# Mutating a minibinder against RsfS

The target was the bacterial ribosomal silencing factor RsfS.

Target sequence: MKKIKDELQDKSSFELVTICVKAALDTKAEDLVVLDVRELSSFTDYFVIMSGRSSRHVQGLAEALEKAMRSKRISAAKAEGIQEGMWVLLDFADVVVHIFYHEQRSFYDLEGLWHDAPRVEINES

Starting binder: GEEELLRFLDELERRERRDGLGPRAIEIVLEGIEQVVPEELKELVRRRAEEAAEERRREARAQ

Backbone model:
């Protein structure tokens, strides 16, 4: 007999994407892109990529996303690059968030390196 | 070729200090590069990725 079931005790990877996208847009992230890397990366399911207008805005986006995830009871990210604000990486395991100052986004070009990854359409209505 | 890859890896190392990249960011770039390089160059890319992962473990242990 199936007792309880299969519902979500933890949030699905896509639900995490949705939380990130909302917080990013509320904090005025620029050029938001979500890549589905489930078939390409052995480490994570999605990249959420965005830009900030300045290193301070990049830091603000990082803070907003961490706060949003914490309010949904998601474990804190393993984070890199917050102090510099040039490329902040927030590793939430099933989702990795990339927050770039615009020059660094162009140089590292993750979207080009991962060009085979489907882009996820985000419908925020 | 190999020469272009090595130049990119050198520039990545230089930017690592300037941009404050951690090992996870480096691993992700190198995983992406491995997707697009010829088979004969993938081992060089994998070795660099292993170095980044080891650096991350060493930093975690220093805590």
């Amino acid at each position: 007999m199936k007792k309880i079931k299969d519902e979500l005790q933890d949030k699905s990877s896509f639900e995490l994407v949705t939380i990130c996208v909302k917080a990013a847009l509320d904090t005025k992230a620029e050029d938001l892109v979500v890549l589905d890397v489930r078939e390409l990366s052995s480490f994570t399911d999605y990249f959420v990529i965005m830009s900030g207008r300045s290193s301070r805005h990049v830091q603000g986006l990082a803070e907003a996303l961490e706060k949003a995830m914490r309010s949904k009871r998601i474990s804190a990210a393993k984070a890199e690059g917050i102090q510099e604000g040039m490329w902040v990486l927030l590793d939430f395991a099933d989702v990795v968030v990339h927050i770039f100052y615009h020059e660094q986004r162009s140089f590292y070009d993750l979207e080009g390196l991962w060009h085979d990854a489907p882009r996820v359409e985000i419908n925020e209505s | 070729g190999e020469e272009e890859l090595l130049r990119f890896l050198d520039e990545l190392e230089r930017r690592e200090r300037r941009d404050g990249l951690g090992p996870r960011a480096i691993e992700i770039v190198l995983e992406g590069i491995e997707q697009v390089v010829p088979e004969e160059l993938k081992e060089l890319v994998r070795r660099r990725a292993e170095e980044a992962a080891e650096e991350r473990r060493r930093e975690a242990r220093a805590q």

All structures and binding changes below were computed predictions, not measurements.

## Helix 2 and the loop before it

Round 1 gave the binder p.Val29Trp and p.Gly32Trp, and it was predicted to bind far worse. In helix 2, Val29 had rested against target Trp87, while Gly32 had grazed target Leu113 and Trp114. The variant could not be placed reliably, perhaps because two indole rings crowded this face.

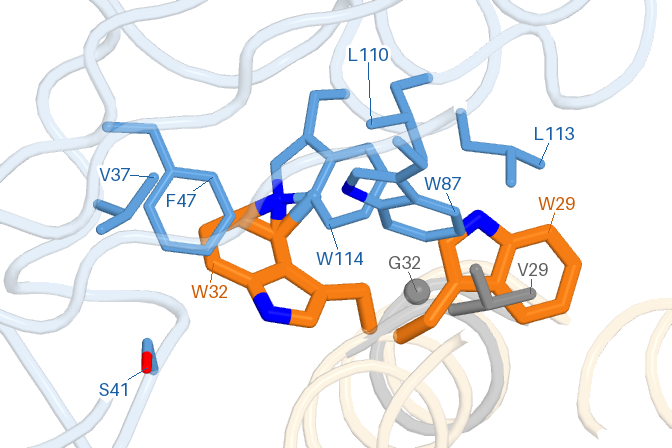
p.Val29Trp and p.Gly32Trp near target Trp87, Leu113 and Trp114, with old side chains gray, new ones orange and target residues blue. Each close-up shows one of several predicted models, with close polar atoms joined by dashes; some don't hold up in repeat predictions, and the text doesn't count them.

For p.Leu21Trp with p.Arg24Ala in round 2, predicted binding was far lower. Leu21, in the binder's loop, had touched target Trp87 and Tyr108. Arg24 had lain against target Phe43 and Leu89 and formed a salt bridge with Asp91. No dependable complex emerged to show which change mattered.

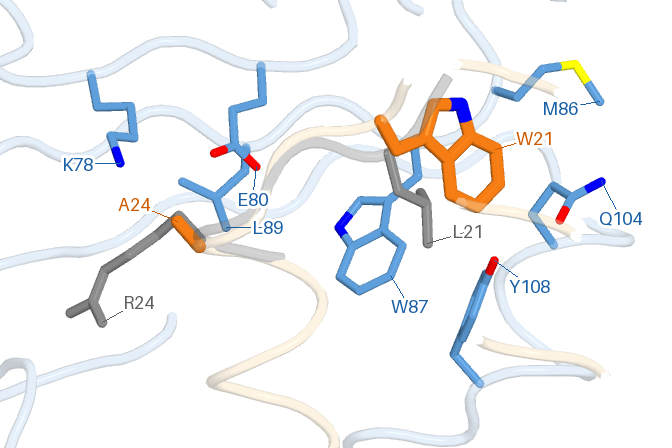
p.Leu21Trp and p.Arg24Ala near target Trp87, Leu89 and Tyr108.

Under p.Leu21Met and p.Glu31Thr in round 3, the modelled interaction was essentially unaffected. Met21 kept leucine's partners, while Thr31 kept target Trp114 but lost Phe43. The starting binder remained the parent sequence, the design on which the next round built.

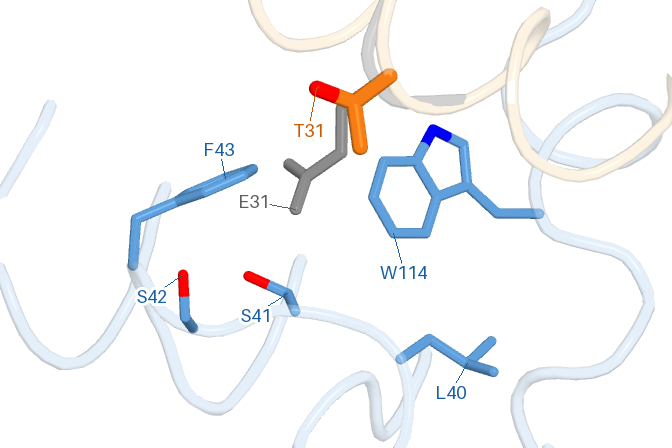
p.Glu31Thr near target Phe43 and Trp114.

Given p.Arg15Gln, p.Val29Leu and p.Glu31Leu in round 4, the binder was expected to bind better. Gln15, in helix 1, added a backbone hydrogen bond to target Tyr108, which the longer Leu29 now reached too. Leu31 replaced a charge beside target Phe43 and Trp114, plausibly suiting those rings. Although binder Phe8 and Glu11 left target Phe107, all three mutations entered the parent sequence.

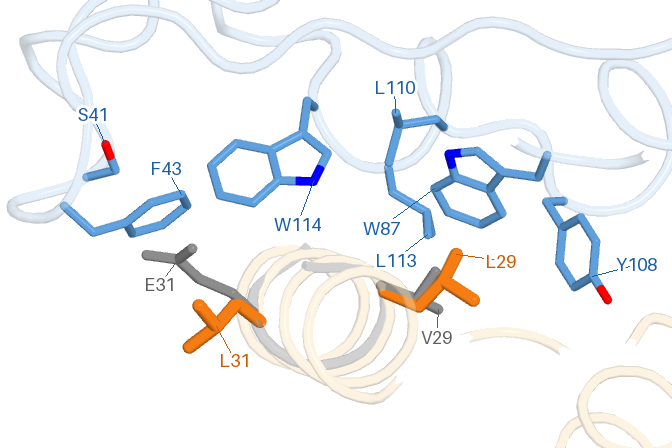
p.Val29Leu and p.Glu31Leu near target Phe43, Trp87, Tyr108 and Trp114.

For p.Gly32Trp with p.Val36Met in round 5, computed binding was far lower. Both positions had faced target Leu113, and the variant had no reliable placement. Both designs containing Trp32 had now fared badly, suggesting little room there, though neither isolated it.

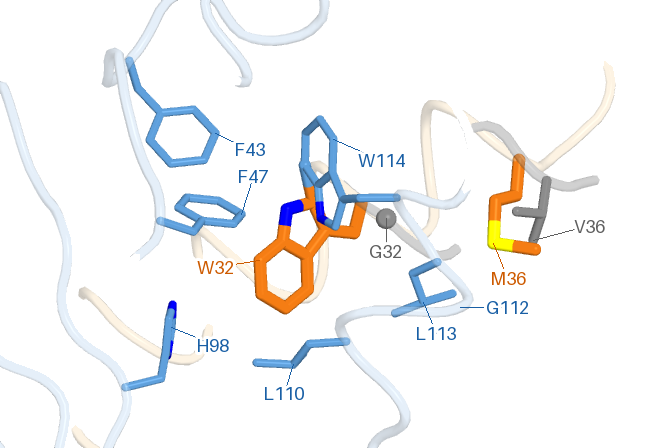
p.Gly32Trp and p.Val36Met near target Leu113 and Trp114.

## Helices 1 and 2 against the target's aromatic residues

Under p.Glu16Phe and p.Arg24Met in round 6, the predicted interaction was disfavoured. Phe16 leaned on target Tyr108, which glutamate had only brushed. Met24 lost the salt bridge to target Asp91 and the contact with Phe43, while reaching Val96. Either mutation could have been responsible.

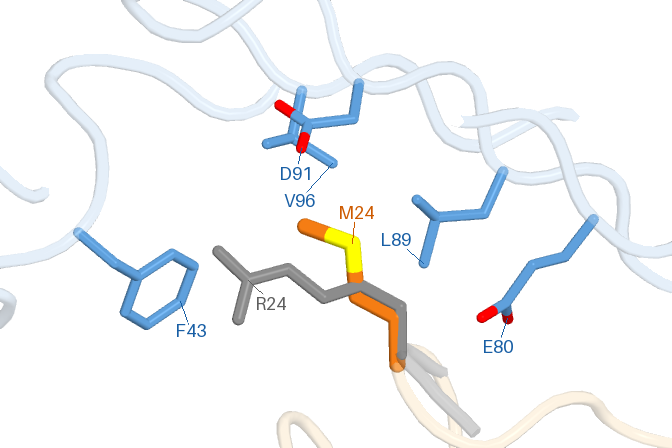
p.Arg24Met near target Phe43, Asp91 and Val96.

When round 7 introduced p.Leu12Ala, p.Gln15Glu and p.Ala25Leu, the binder was predicted to bind far worse. Leu12 and Gln15 had engaged target Tyr108, and Ala25 had sat against target Trp87. Leucine may have been too large at position 25, but there was no trustworthy complex to inspect.

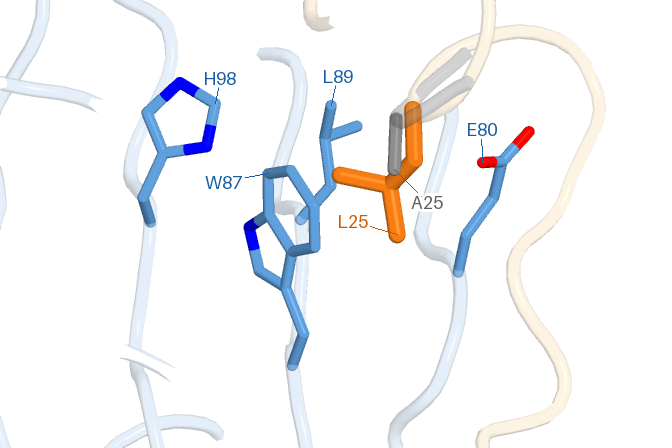
p.Ala25Leu near target Glu80, Trp87 and Leu89.

For p.Glu16Ala with p.Ile33Val in round 8, predicted binding was far higher. Ala16 settled against target Tyr108 and hydrogen-bonded to it through the backbone, while Val33 kept the contact with target Leu113. Binder Gly20 and Gly22 gained backbone hydrogen bonds to target Gly81 and Glu80, although Asp19 lost contacts. The smaller side chains may have let the loop seat more closely. Both joined the parent sequence.

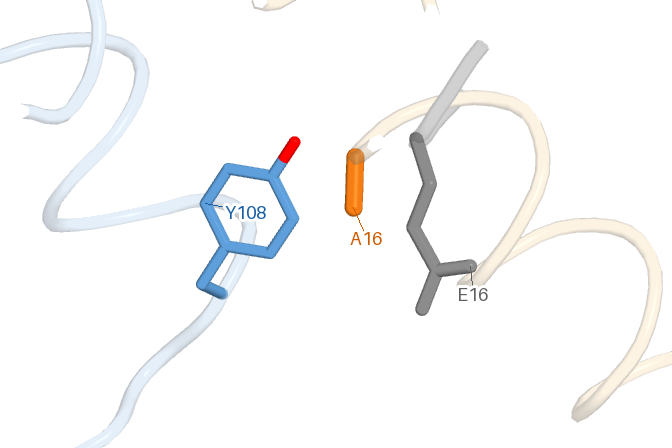
p.Glu16Ala beside target Tyr108.

## The surface around target Leu113 and Trp114

Under p.Ile28Phe and p.Val33Trp in round 9, the modelled interaction was disfavoured. Ile28 had nestled among target Phe43, Phe47, His98 and Trp114, with a backbone hydrogen bond to the last. Phe28 exchanged target His98 and Trp114 for Leu89 and Val96, suggesting a poorer fit for a flat ring. Trp33 found no partner beyond target Leu113.

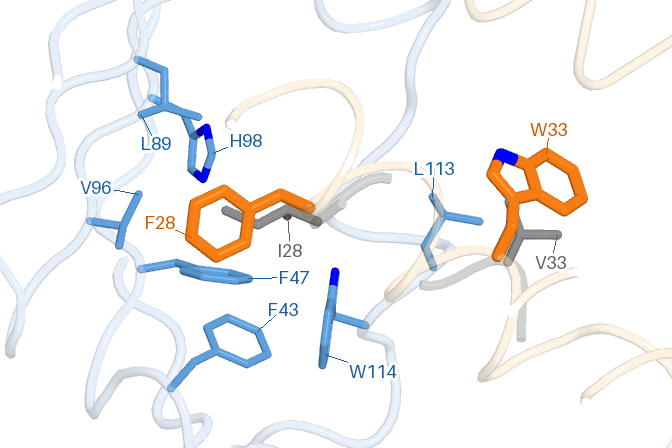
p.Ile28Phe and p.Val33Trp near target Phe47, His98, Leu113 and Trp114.

Given p.Gly22Ile and p.Val36Asn in round 10, the binder was expected to bind far worse. The contacts did not explain this: Ile22 kept the backbone bond to target Glu80, and Asn36 added hydrogen bonds to target His115 and the Leu113 backbone. Possibly the loop needed glycine's conformational freedom.

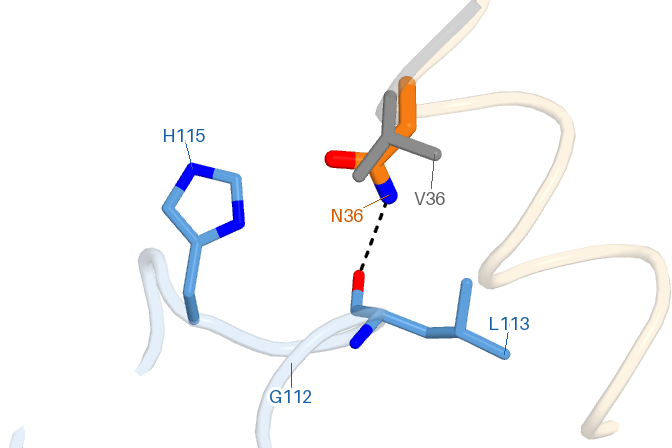
p.Val36Asn near target Leu113 and His115.

For p.Ala16Met, p.Gly20His and p.Gln35Ile in round 11, computed binding was lower. Met16 only skimmed target Tyr108, and His20 traded the backbone bond with target Gly81 for contact with Glu84. Binder Gly22 also lost its bond to target Glu80. Since Ile35 stayed against target Trp114, the lost hydrogen bonds seemed the likelier cause.

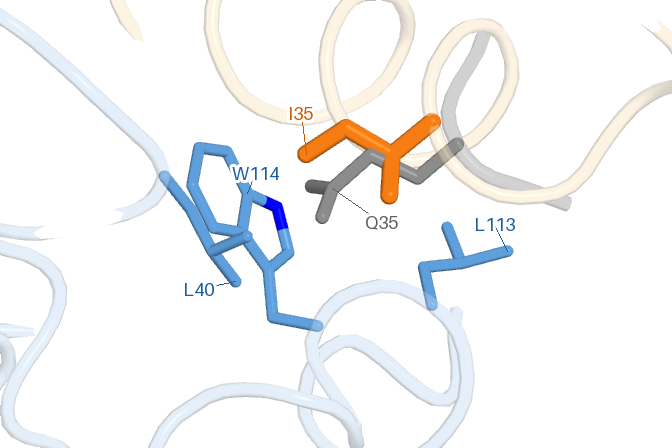
p.Gln35Ile near target Leu40, Leu113 and Trp114.

Under p.Leu29Ile and p.Gln35Val in round 12, the predicted interaction was disfavoured. Ile29 kept leucine's partners and added target Leu113, but the shorter Val35 no longer reached target Trp114. Binder Ile28 lost Trp114 too, which may have outweighed the new contact.

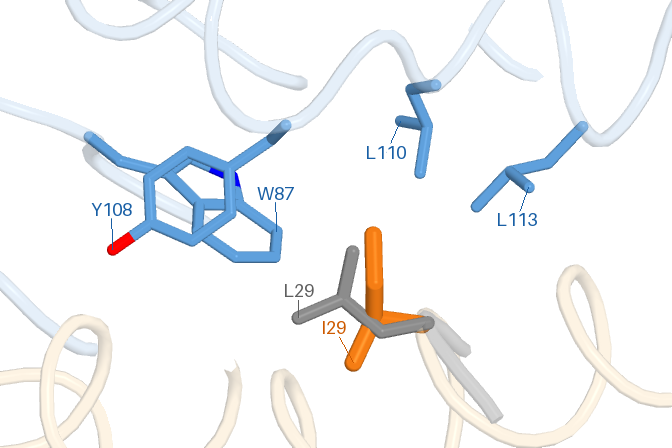
p.Leu29Ile near target Trp87, Tyr108 and Leu113.

## The loop and helix 2 over the target's strands

When round 13 supplied p.Leu21Ala and p.Arg24Leu, the binder was predicted to bind better. Ala21 still touched target Trp87, and binder Asp19 regained target Gln104 and Tyr108. Leu24 lay against target Phe43, Leu89 and Asp91 and kept the backbone bond to Glu80. The salt bridge was thus dispensable here, perhaps because leucine suited the largely nonpolar patch. Both mutations passed into the parent sequence.

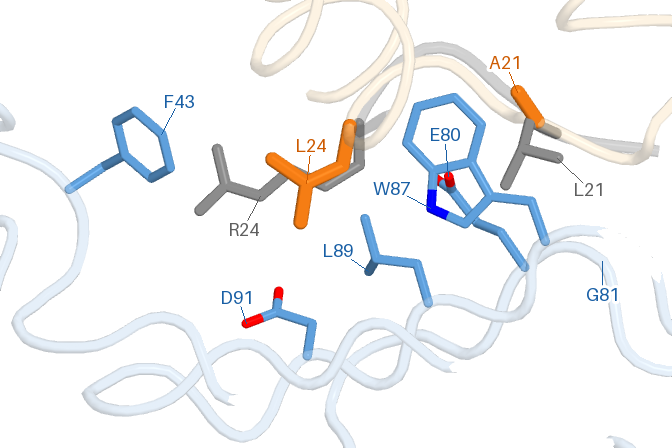
p.Leu21Ala and p.Arg24Leu near target Phe43, Trp87, Leu89 and Asp91.

For p.Gln15Asp, p.Ala25Val and p.Leu29Phe in round 14, modelled binding was lower. Asp15 lost target Phe107. Val25 and Phe29 touched more of the target, yet binder Leu12 and Asp19 no longer pressed on target Tyr108, and Ala21 left target Trp87. Added bulk may have displaced these neighbours.

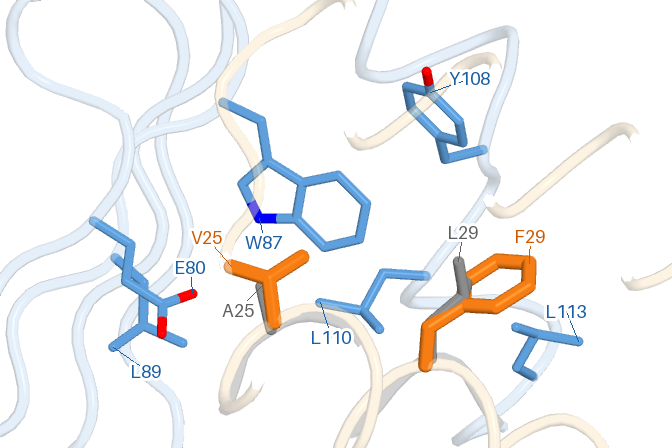
p.Ala25Val and p.Leu29Phe near target Trp87, Leu89 and Tyr108.

Under p.Ala16Gly and p.Ala25Arg in round 15, the computed interaction was strongly disfavoured. Gly16 lost alanine's hold on target Tyr108. Arg25 gained a salt bridge with target Glu80 and a hydrogen bond to the Trp87 backbone, but binder Asp19 lost packing against target Met86, Gln104 and Tyr108. The new polar contacts apparently could not compensate.

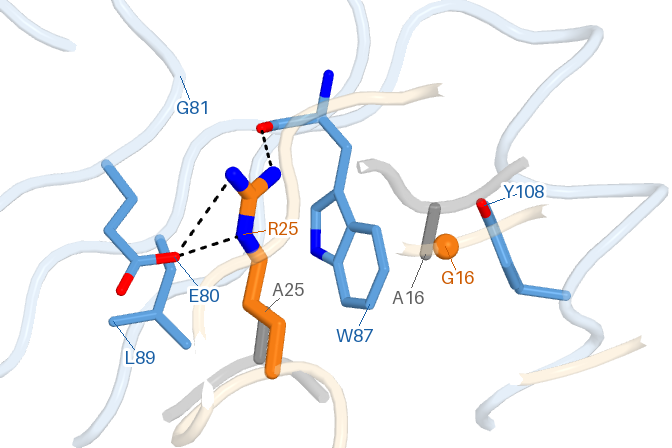
p.Ala16Gly and p.Ala25Arg near target Glu80, Trp87 and Tyr108.

Given p.Leu24Pro, p.Ile28Met and p.Leu29Ala in round 16, the binder was expected to bind worse. Pro24, which lacks an amide hydrogen, lost the backbone bond to target Glu80, as did binder Ala25. Met28 lost target His98, and Ala29 scarcely reached target Trp87. Both hydrogen bonding and nonpolar burial probably suffered.

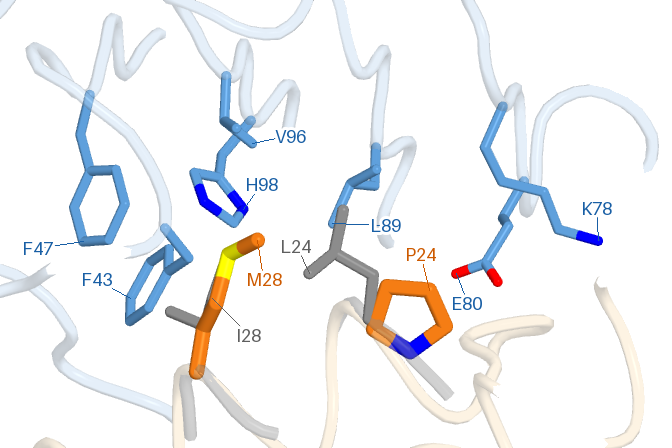
p.Leu24Pro and p.Ile28Met near target Phe43, Glu80 and His98.

For p.Ala21Trp with p.Gly22His in round 17, predicted binding was far lower. Trp21 left target Trp87 and found no lasting partner. His22 hydrogen-bonded to the backbone of target Gly81, but binder Gly20 lost its own bond there. The large rings may have distorted the loop.

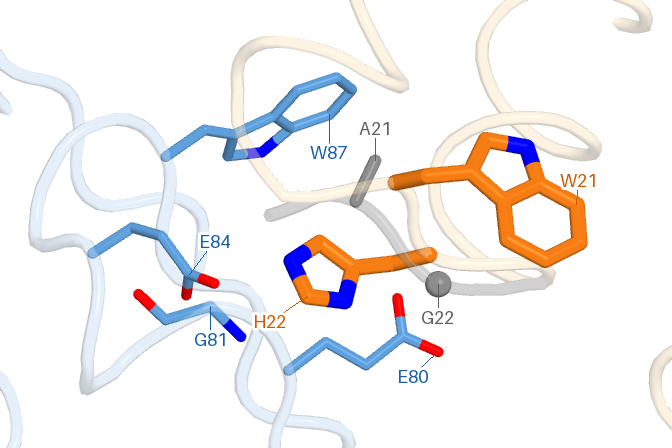
p.Ala21Trp and p.Gly22His near target Glu80, Gly81 and Trp87.

## Helix 2 beside target Phe43

Under p.Ala25Met, p.Glu27Trp and p.Gln35Val in round 18, the modelled interaction was strongly disfavoured. Trp27 engaged target Phe43, which glutamate had only grazed, and Met25 reached target Leu89. However, binder Ala21 lost target Trp87, and positions 28 and 35 lost target Trp114, echoing the earlier Val35 design.

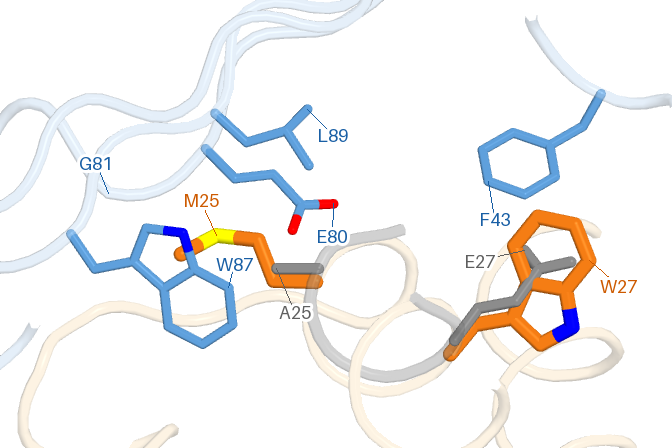
p.Ala25Met and p.Glu27Trp near target Phe43, Trp87 and Leu89.

When round 19 introduced p.Glu27Tyr and p.Ile28Trp, the binder was predicted to bind worse. Tyr27 hardly met target Phe43, while Trp28 spread to target Ser41, Thr44 and Val96 but left His98. Binder Leu31 lost target Phe43, and binder Glu59 lost its salt bridge with target Lys78, suggesting that the indole shifted the fit.

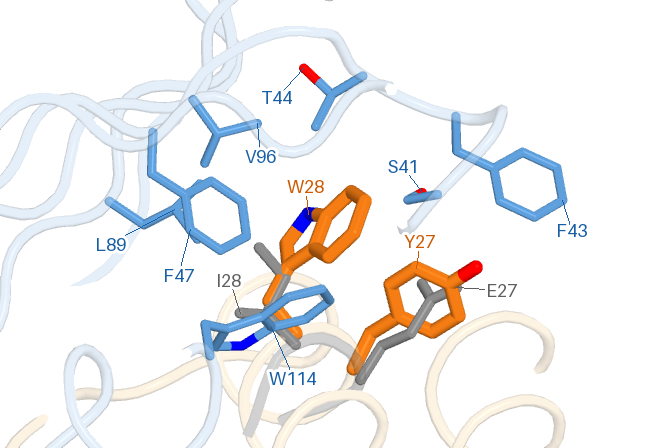
p.Glu27Tyr and p.Ile28Trp near target Phe43, Phe47 and Trp114.

## The whole interface

The best design was the parent sequence from round 13, predicted to bind far better than the start, with a confidently modelled interface. It carried p.Arg15Gln, p.Glu16Ala, p.Leu21Ala, p.Arg24Leu, p.Val29Leu, p.Glu31Leu and p.Ile33Val, none of which was tested alone.

Final binder: GEEELLRFLDELERQARRDGAGPLAIEILLLGVEQVVPEELKELVRRRAEEAAEERRREARAQ

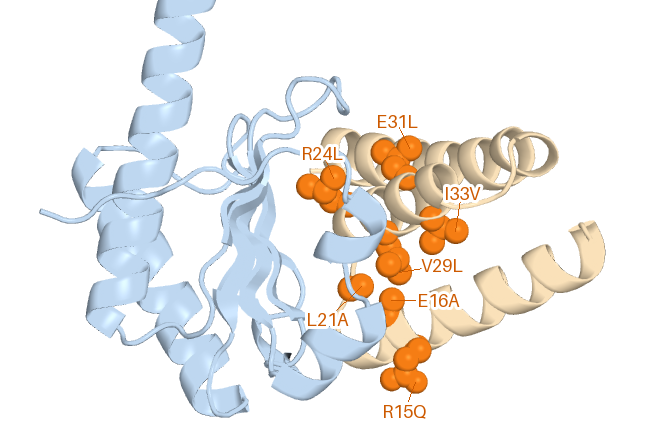
The final complex, with RsfS pale blue, the binder pale orange and the side chains that differ from the start as orange spheres.

The predictions favoured medium-sized aliphatic side chains along helix 2. Binder Leu24, Ile28, Leu29 and Leu31 covered a largely aromatic target surface including Phe43, Phe47, Trp87 and Trp114. Val33 and Val36 met target Leu113, and Gln35 lay against target Trp114.

They also favoured small residues around the backbone hydrogen bonds: Gly20, Ala21, Gly22 and Ala25 beside target Glu80, Gly81 and Trp87, and Ala16 beside target Tyr108, which binder Leu12, Gln15 and Asp19 also held.

The changes to avoid, judging from these combinations, were replacing the glycines at 20, 22 or 32, enlarging Ala25, and placing tryptophan at 21, an aromatic ring at 28 or valine at 35. New contacts from larger side chains often came with the loss of existing ones, and the predictions preferred the compact fit.